The nanobody covers a helix, a loop and neighbouring strands on its target, an iron-sulfur cluster assembly accessory protein from Actinomycetes. All structures and binding verdicts here come from computation, with nothing measured.

Target: MTDTLTHGLEITEAAKAELRRHIESADLSDLAEGEKLRLRVEVKVGGCAGFQYLPFVLTPELREDDLVKDFDGVEVVVDGMSAPFINGATFDFVDTFQKRSFEIDNPNSQGTCACGSSFN

Starting nanobody: QVQLVESGGGLVQAGGSLKVSCAASGRTISDYAMAWFRQAPGKEREFVSGISTGGLTYYADSVKGRFTISRDNTKNTVSLQMDSLKPEDTAVYYCAAAKKNYLDLSGEEYYDYWGQGTQVTVSS

Predicted complex (target, then binder):
């Protein structure tokens, strides 16, 4: 049973390091005591043949149905609606000469319709 | 609500430098990711540079190494220093602010507040 109080999204060491860099560099002066920035991964159900990721954001916001997983101080939050769709996916950071971007590899992702692809 | 006003645009010869500034009012910019976009005549508006709430900077490939974005939270401004200007840099430059801490600052749709733009013209 994978229910408990966490989700099934994993992150690579590269993603963890880059997320930590972003979090540690952020201006935390407006955070209330006890708040911290977390990566939110959220999908929306589209009319396309698949699901789309909302843009990745660092946020202190927590919602009632959120699931949080901690990766050595880097917390990742996924809402209850999104969790089933990203179970088993891996969040990565690609840093090559041609690009620097966060990407997600999701074995549950359905291919593409003629017009659609996932956000990244 | 935050209001953004750009200034510092003008005419400059190729190879020259120019600094555009964006003054914010209504709210302090320390809580916002800030970006510069530009739009040349007949073209779509494109990302130029961004700076996160924590000061991480991002640049479009076409301006990397020539442009420098900076933020001054005490003056509530963000600036873009543009060096080694080319005629292709001619555009209206827009300042934008996003409420959320997006990991990718280049998406035009991420920005909630926009200035009116300042014209930069680079003559050959």
């Amino acid at each position: 049973m994978t229910d408990t109080l966490t989700h099934g999204l994993e992150i690579t060491e590269a993603a963890k390091a880059e997320l930590r860099r972003h979090i540690e560099s952020a201006d935390l002066s407006d955070l209330a005591e006890g708040e911290k920035l977390r990566l939110r991964v959220e999908v929306k159900v589209g009319g396309c043949a698949g699901f789309q990721y909302l843009p990745f954001v660092l946020t202190p916001e927590l919602r009632e149905d959120d699931l949080v997983k901690d990766f050595d101080g880097v917390e990742v939050v996924v809402d209850g609606m999104s969790a089933p769709f990203i179970n088993g996916a891996t969040f990565d950071f690609v840093d090559t000469f041609q690009k620097r971007s966060f990407e997600i590899d999701n074995p549950n992702s359905q291919g593409t319709c003629a017009c659609g692809s996932s956000f990244n | 609500q935050v209001q953004l006003v750009e200034s510092g645009g003008g005419l400059v010869q190729a190879g020259g430098s120019l600094k555009v500034s964006c003054a914010a009012s209504g709210r302090t910019i320390s809580d916002y990711a800030m970006a510069w976009f530009r739009q040349a005549p007949g073209k779509e508006r494109e990302f130029v540079s961004g700076i996160s709430t924590g000061g991480l900077t991002y640049y479009a490939d076409s301006v990397k190494g020539r442009f420098t974005i900076s933020r001054d939270n005490t003056k509530n401004t963000v600036s873009l220093q543009m060096d080694s200007l080319k005629p292709e840099d001619t555009a209206v430059y827009y300042c934008a602010a996003a409420k959320k801490n997006y990991l990718d600052l280049s998406g035009e749709e991420y920005y909630d507040y926009w200035g009116q733009g300042t014209q930069v013209t680079v003559s050959s």

Numbering runs sequentially along each chain. Every mutation is made in the binder, on the best design so far, called the incumbent.

## Mutant 1

Problem: Binder G54, in CDR2, grazes target S25, A26 and D27. Is G54L predicted to outperform the incumbent at binding?

Solution: No, it underperforms badly. No reliable pose emerges; leucine may be too long for this close approach.

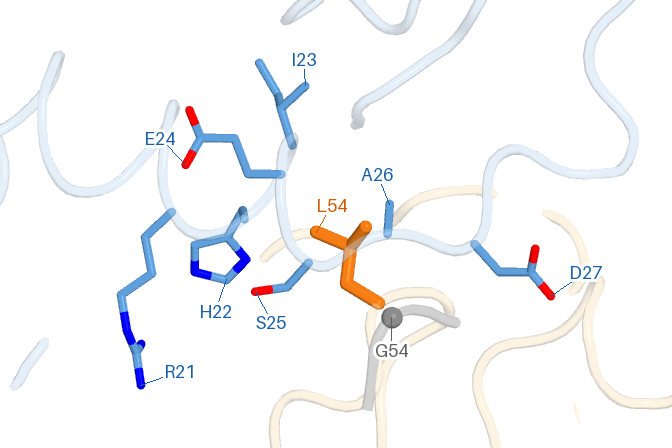
G54L overlaid on the earlier pose near target S25, A26 and D27, with the old residue gray, the new orange and the target blue. Here and below, any dashes link polar atoms that lie close in one sampled model; some don't hold up in repeat predictions, and the text doesn't count them.

## Mutant 2

Problem: In CDR2, binder T53 brushes target A26 and D27, while binder Y58 packs against and hydrogen-bonds to target H22. If built, would T53I with Y58R be expected to beat the incumbent?

Solution: Probably not; it would fall short. Its placement is uncertain, and this pair alone cannot apportion blame.

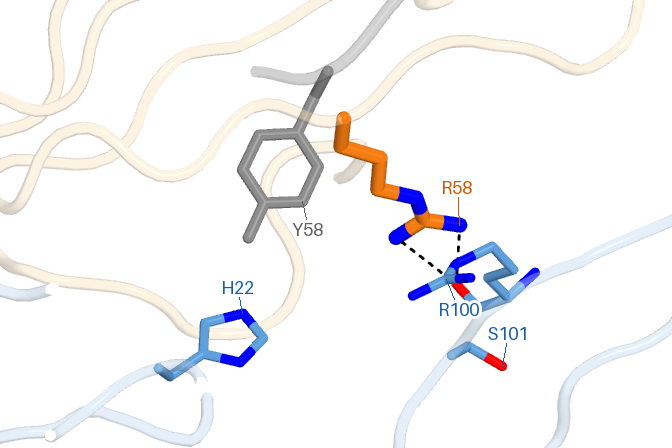
Y58R with target H22, R100 and S101.

## Mutant 3

Problem: Binder D31, in CDR1, lies against the like-charged target D30. Binder L103, in CDR3, nestles among target L19, H22, L39, F56, L58 and F102. Are D31K and L103N bad news for predicted binding?

Solution: Yes, very bad news, with no dependable pose. Polar asparagine in a greasy pocket plausibly outweighs any relief of repulsion, though neither mutation is isolated.

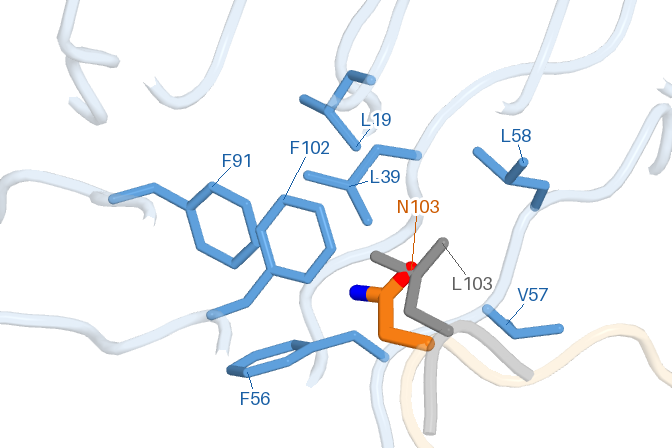
L103N overlaid on the earlier pose among target L19, F56, L58 and F102.

## Mutant 4

Problem: Binder Y58 leans on and hydrogen-bonds to target H22. Evaluate the effect of Y58R alone on predicted affinity.

Solution: It decreases, and the pose is unresolved. Arginine's charge may be unwelcome here, and it could suffice to explain mutant 2.

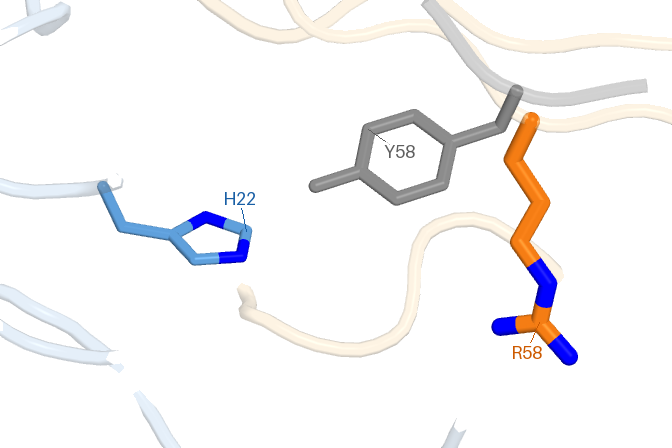
Y58R beside target H22.

## Mutant 5

Problem: Binder Y102, in CDR3, rests on target P55. Determine whether predicted binding rises after Y102T.

Solution: No, it falls steeply, leaving no trustworthy pose. Aromatic rings stack well on proline, and threonine probably cannot replace that broad face.

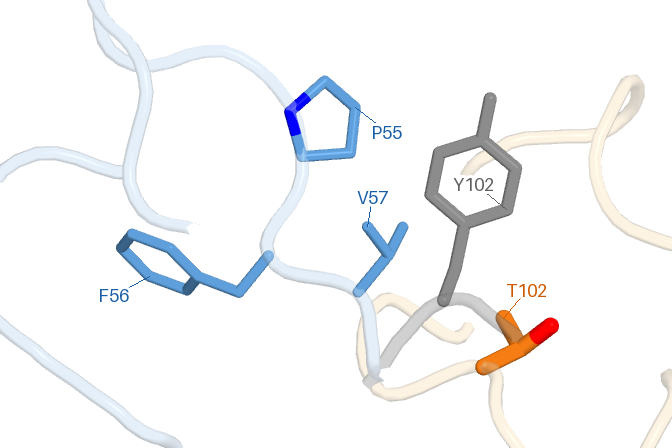
Y102T near target P55, F56 and V57.

## Mutant 6

Problem: Binder N101, in CDR3, touches target L58 and shares a backbone hydrogen bond with it. Does N101F outperform the incumbent in predicted binding?

Solution: No, it underperforms. Phenylalanine keeps both contacts and reaches target L37, but binder K100 leaves target V57. Fitting the ring may disturb the loop.

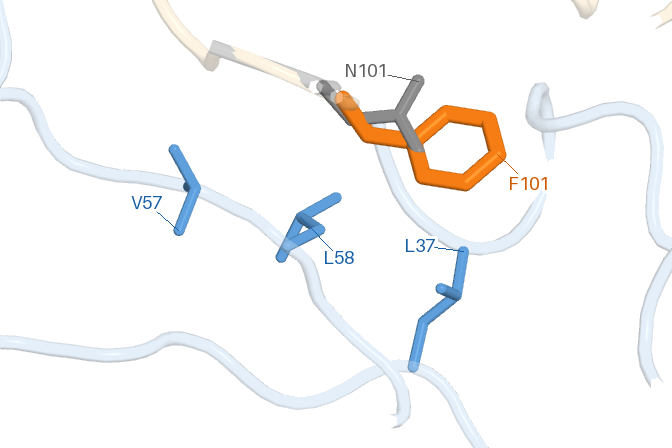
N101F with target L37, V57 and L58.

## Mutant 7

Problem: Binder L103 fills the target's hydrophobic pocket and pairs its backbone with target F56. Would an L103D nanobody be expected to beat the incumbent?

Solution: Probably not; it would fall far short. No convincing pose remains, likely because burying a carboxylate among leucines and phenylalanines is costly.

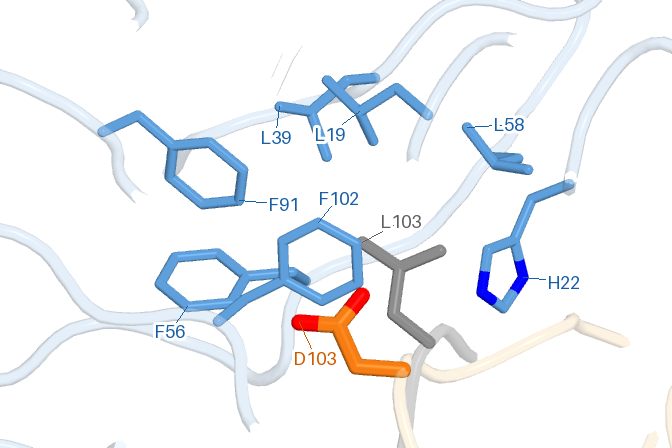
L103D overlaid on the earlier pose among target L19, L39, F56 and F102.

## Mutant 8

Problem: Binder D31 abuts target D30, and binder Y102 covers target P55. Is combining D31K with Y102R bad news for modelled binding?

Solution: Yes, decidedly, and the binder cannot be placed reliably. Mutant 5 makes the lost tyrosine a suspect, but lysine's share is unknown.

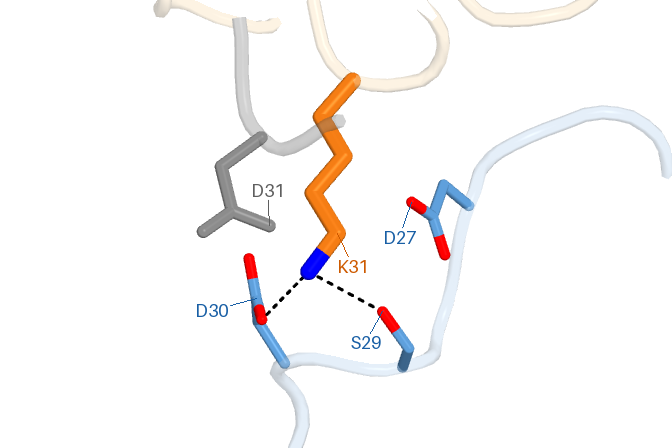
D31K near target D27, S29 and D30.

## Mutant 9

Problem: Binder Y102 lies over target P55. How does Y102L affect computed affinity?

Solution: It decreases, again without a settled pose. The drop is smaller than with threonine, suggesting that hydrophobic bulk partly substitutes for the ring.

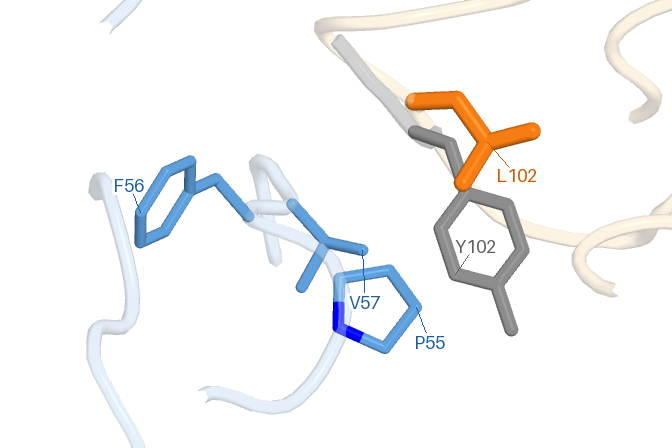
Y102L near target P55, F56 and V57.

## Mutant 10

Problem: Binder G107, in CDR3, has no lasting contact with the target. Does predicted binding rise after G107E?

Solution: No, it falls sharply, and no credible pose appears. Contacts do not explain this; the loop may need glycine's backbone freedom.

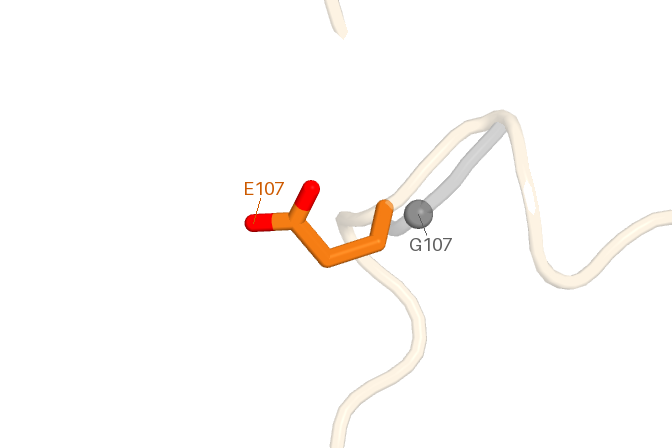
G107E, with no target residue close enough to draw.

## Mutant 11

Problem: Binder Y58 packs and hydrogen-bonds against target H22. Is Y58G predicted to outperform the incumbent?

Solution: No, they perform alike, and the incumbent stays. Glycine makes no steady contact, and binder K100 loses target V57. The tyrosine appears dispensable, so Y58R probably suffers from what arginine adds.

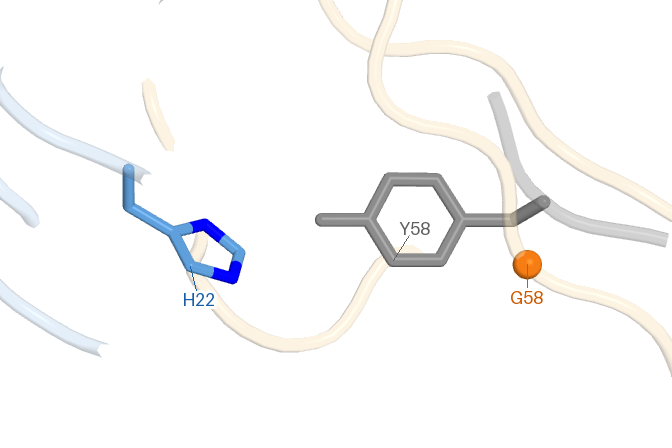
Y58G near target H22.

## Mutant 12

Problem: Binder G54 skims target S25, A26 and D27, and binder Y58 meets target H22. If made, would G54L with Y58H be expected to beat the incumbent?

Solution: Probably not; it would trail far behind, with its pose in doubt. G54L alone does similar harm, leaving histidine's effect unclear.

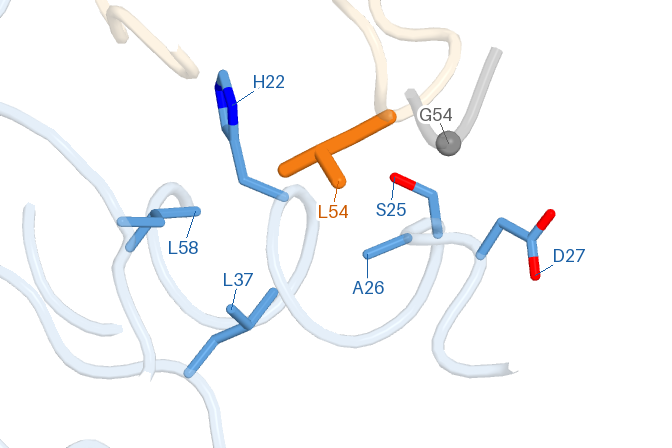
G54L near target H22, S25, A26 and D27.

## Mutant 13

Problem: In CDR2, binder G54 lies beside target S25, and binder L56 presses on target H22 and S25. Are G54S and L56Q bad news for predicted binding?

Solution: Yes, they are, and no firm pose results. Both add polar groups against the helix, which may prefer nonpolar contact, but their effects cannot be separated.

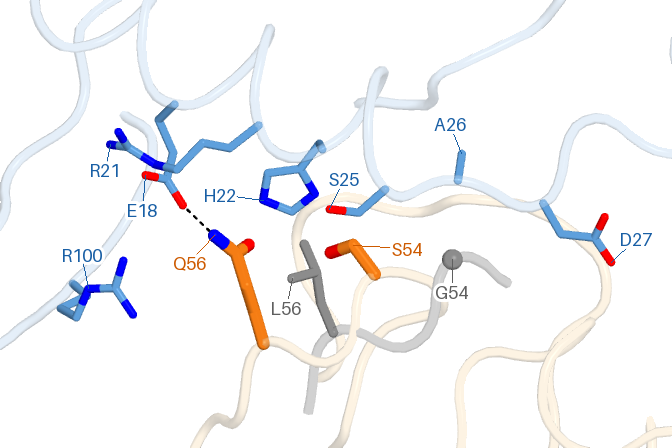
G54S and L56Q near target R21, H22 and S25.

## Mutant 14

Problem: Binder G54 lightly touches target S25, A26 and D27. Evaluate the effect of G54D on predicted affinity.

Solution: It decreases greatly, and the placement is unreliable. Aspartate may both crowd the site and repel target D27.

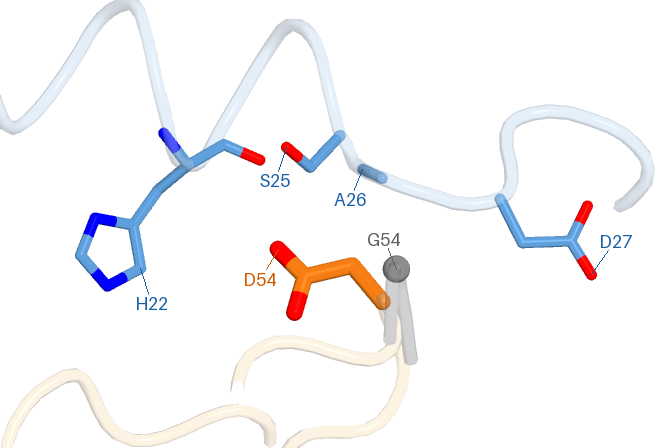
G54D near target S25, A26 and D27.

## Mutant 15

Problem: In CDR1, binder S30 grazes target D27, and binder D31 sits against target D30. Determine whether predicted binding rises after S30D with D31I.

Solution: Yes, it rises, and this mutant becomes the incumbent. The pose shifts: binder I31 brushes target D27, S29 and D30, and binder T53 hydrogen-bonds to the backbone of target D27. Removing the charge at binder position 31 may help, but the new binder D30 lies near the like-charged target D27, and neither mutation is tested alone.

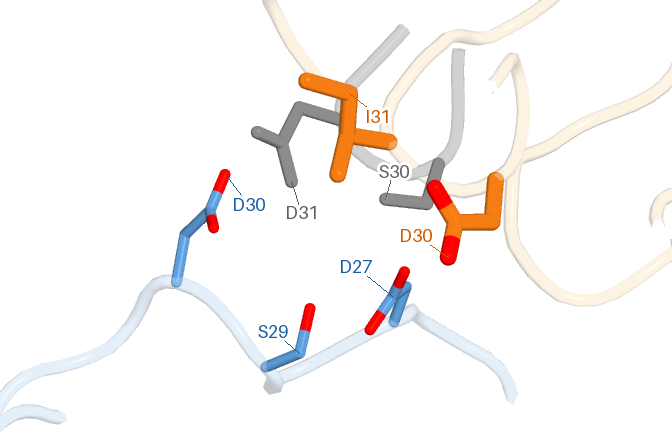
S30D and D31I with target D27, S29 and D30.

## Mutant 16

Problem: Binder G54 now shares a backbone hydrogen bond with target S25. Is G54P predicted to outperform the incumbent?

Solution: Yes, by a wide margin, and it joins S30D and D31I in the incumbent. The pose shifts again, setting proline against target R21 and H22. Binder R27 forms a salt bridge with target D27, which binder I31 now packs against, and the repulsion involving binder D30 disappears. Binder T53 moves its hydrogen bond to target S25, while binder L56 leaves target H22.

Unlike leucine or aspartate, proline may stiffen CDR2 while offering the helix a compact nonpolar surface. Those residues were tried before the CDR1 mutations, however, so the comparison is imperfect.

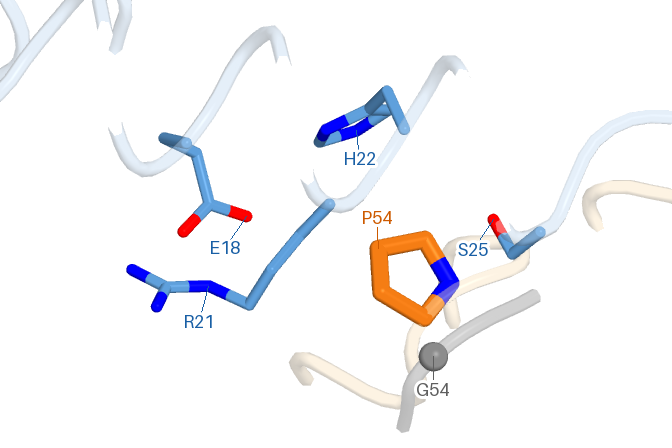
G54P with target E18, R21, H22 and S25, the old binder overlaid on the new pose.

## Mutant 17

Problem: In CDR2, binder S52 just reaches target H22, and binder L56 now lies against target F93 and R100. Would S52D with L56I be expected to beat the incumbent?

Solution: Probably not; it would fall far short. Aspartate still only grazes target H22, and isoleucine keeps target R100 but loses F93. Binder P54 gains target S25, yet binder T57 loses its backbone hydrogen bond to target R100, and binder L103 loses target L19. Either the added charge or the altered branching could be loosening the fit.

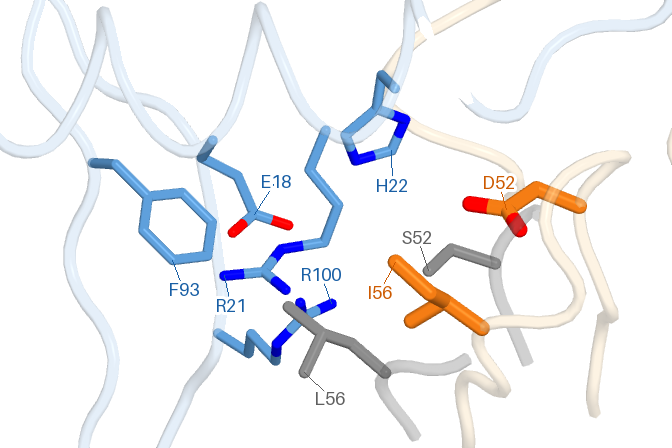
S52D and L56I with target H22, F93 and R100.

## Mutant 18

Problem: Binder Y102 now spans target P55 and V57. Is Y102G bad news for predicted binding?

Solution: Yes, very bad news, with no secure pose. Stripping away the ring probably uncovers this patch and slackens the loop beside binder L103.

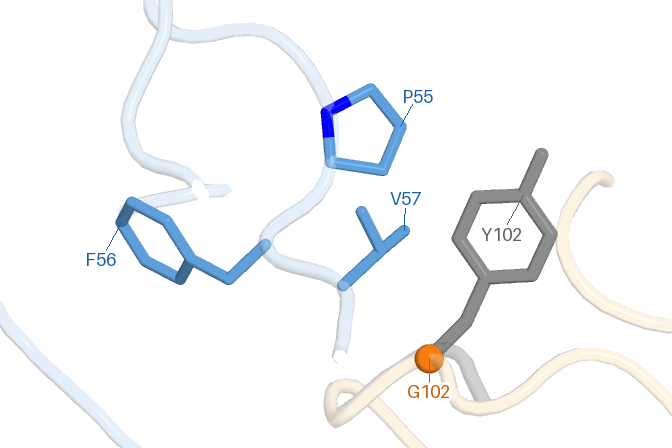
Y102G near target P55, F56 and V57.

## What the target wants

The best design is mutant 16, carrying S30D, D31I and G54P. It has a confidently modelled interface and is predicted to bind far better than the start.

Final nanobody: QVQLVESGGGLVQAGGSLKVSCAASGRTIDIYAMAWFRQAPGKEREFVSGISTPGLTYYADSVKGRFTISRDNTKNTVSLQMDSLKPEDTAVYYCAAAKKNYLDLSGEEYYDYWGQGTQVTVSS

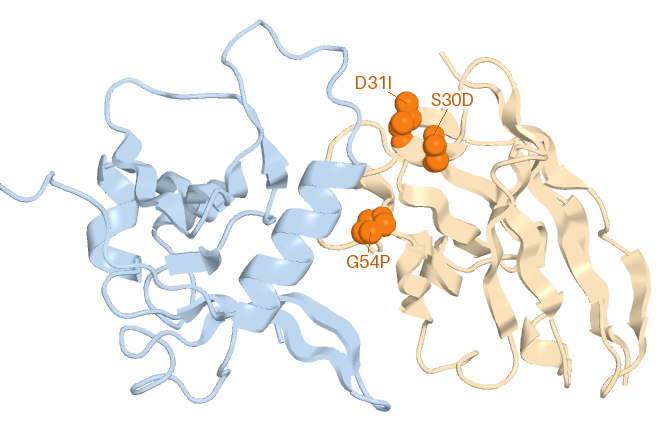
The final complex, with the target pale blue, the binder pale orange and the mutated side chains as orange spheres.

The predictions favor a hydrophobic CDR3 anchor. Binder L103 sits among target L19, H22, F56, L58, F91 and F102, while the backbones of binder N101 and L103 pair with target L58 and F56. Binder Y102 supplies an aromatic face for target P55 and V57, with binder Y110 also on P55.

In CDR2, they favor proline at position 54 against the target helix, supported by binder T53 on target S25 and binder L56 on target F93 and R100. Binder Y58 ends up against target R100, though it seems dispensable in the starting pose. In CDR1, binder R27 and I31 offer target D27 a positive charge and nonpolar contact.

On the binder, the predictions argue against burying a charge at 103, removing the ring at 102, and placing leucine or aspartate at 54, arginine at 58, phenylalanine at 101 or glutamate at 107.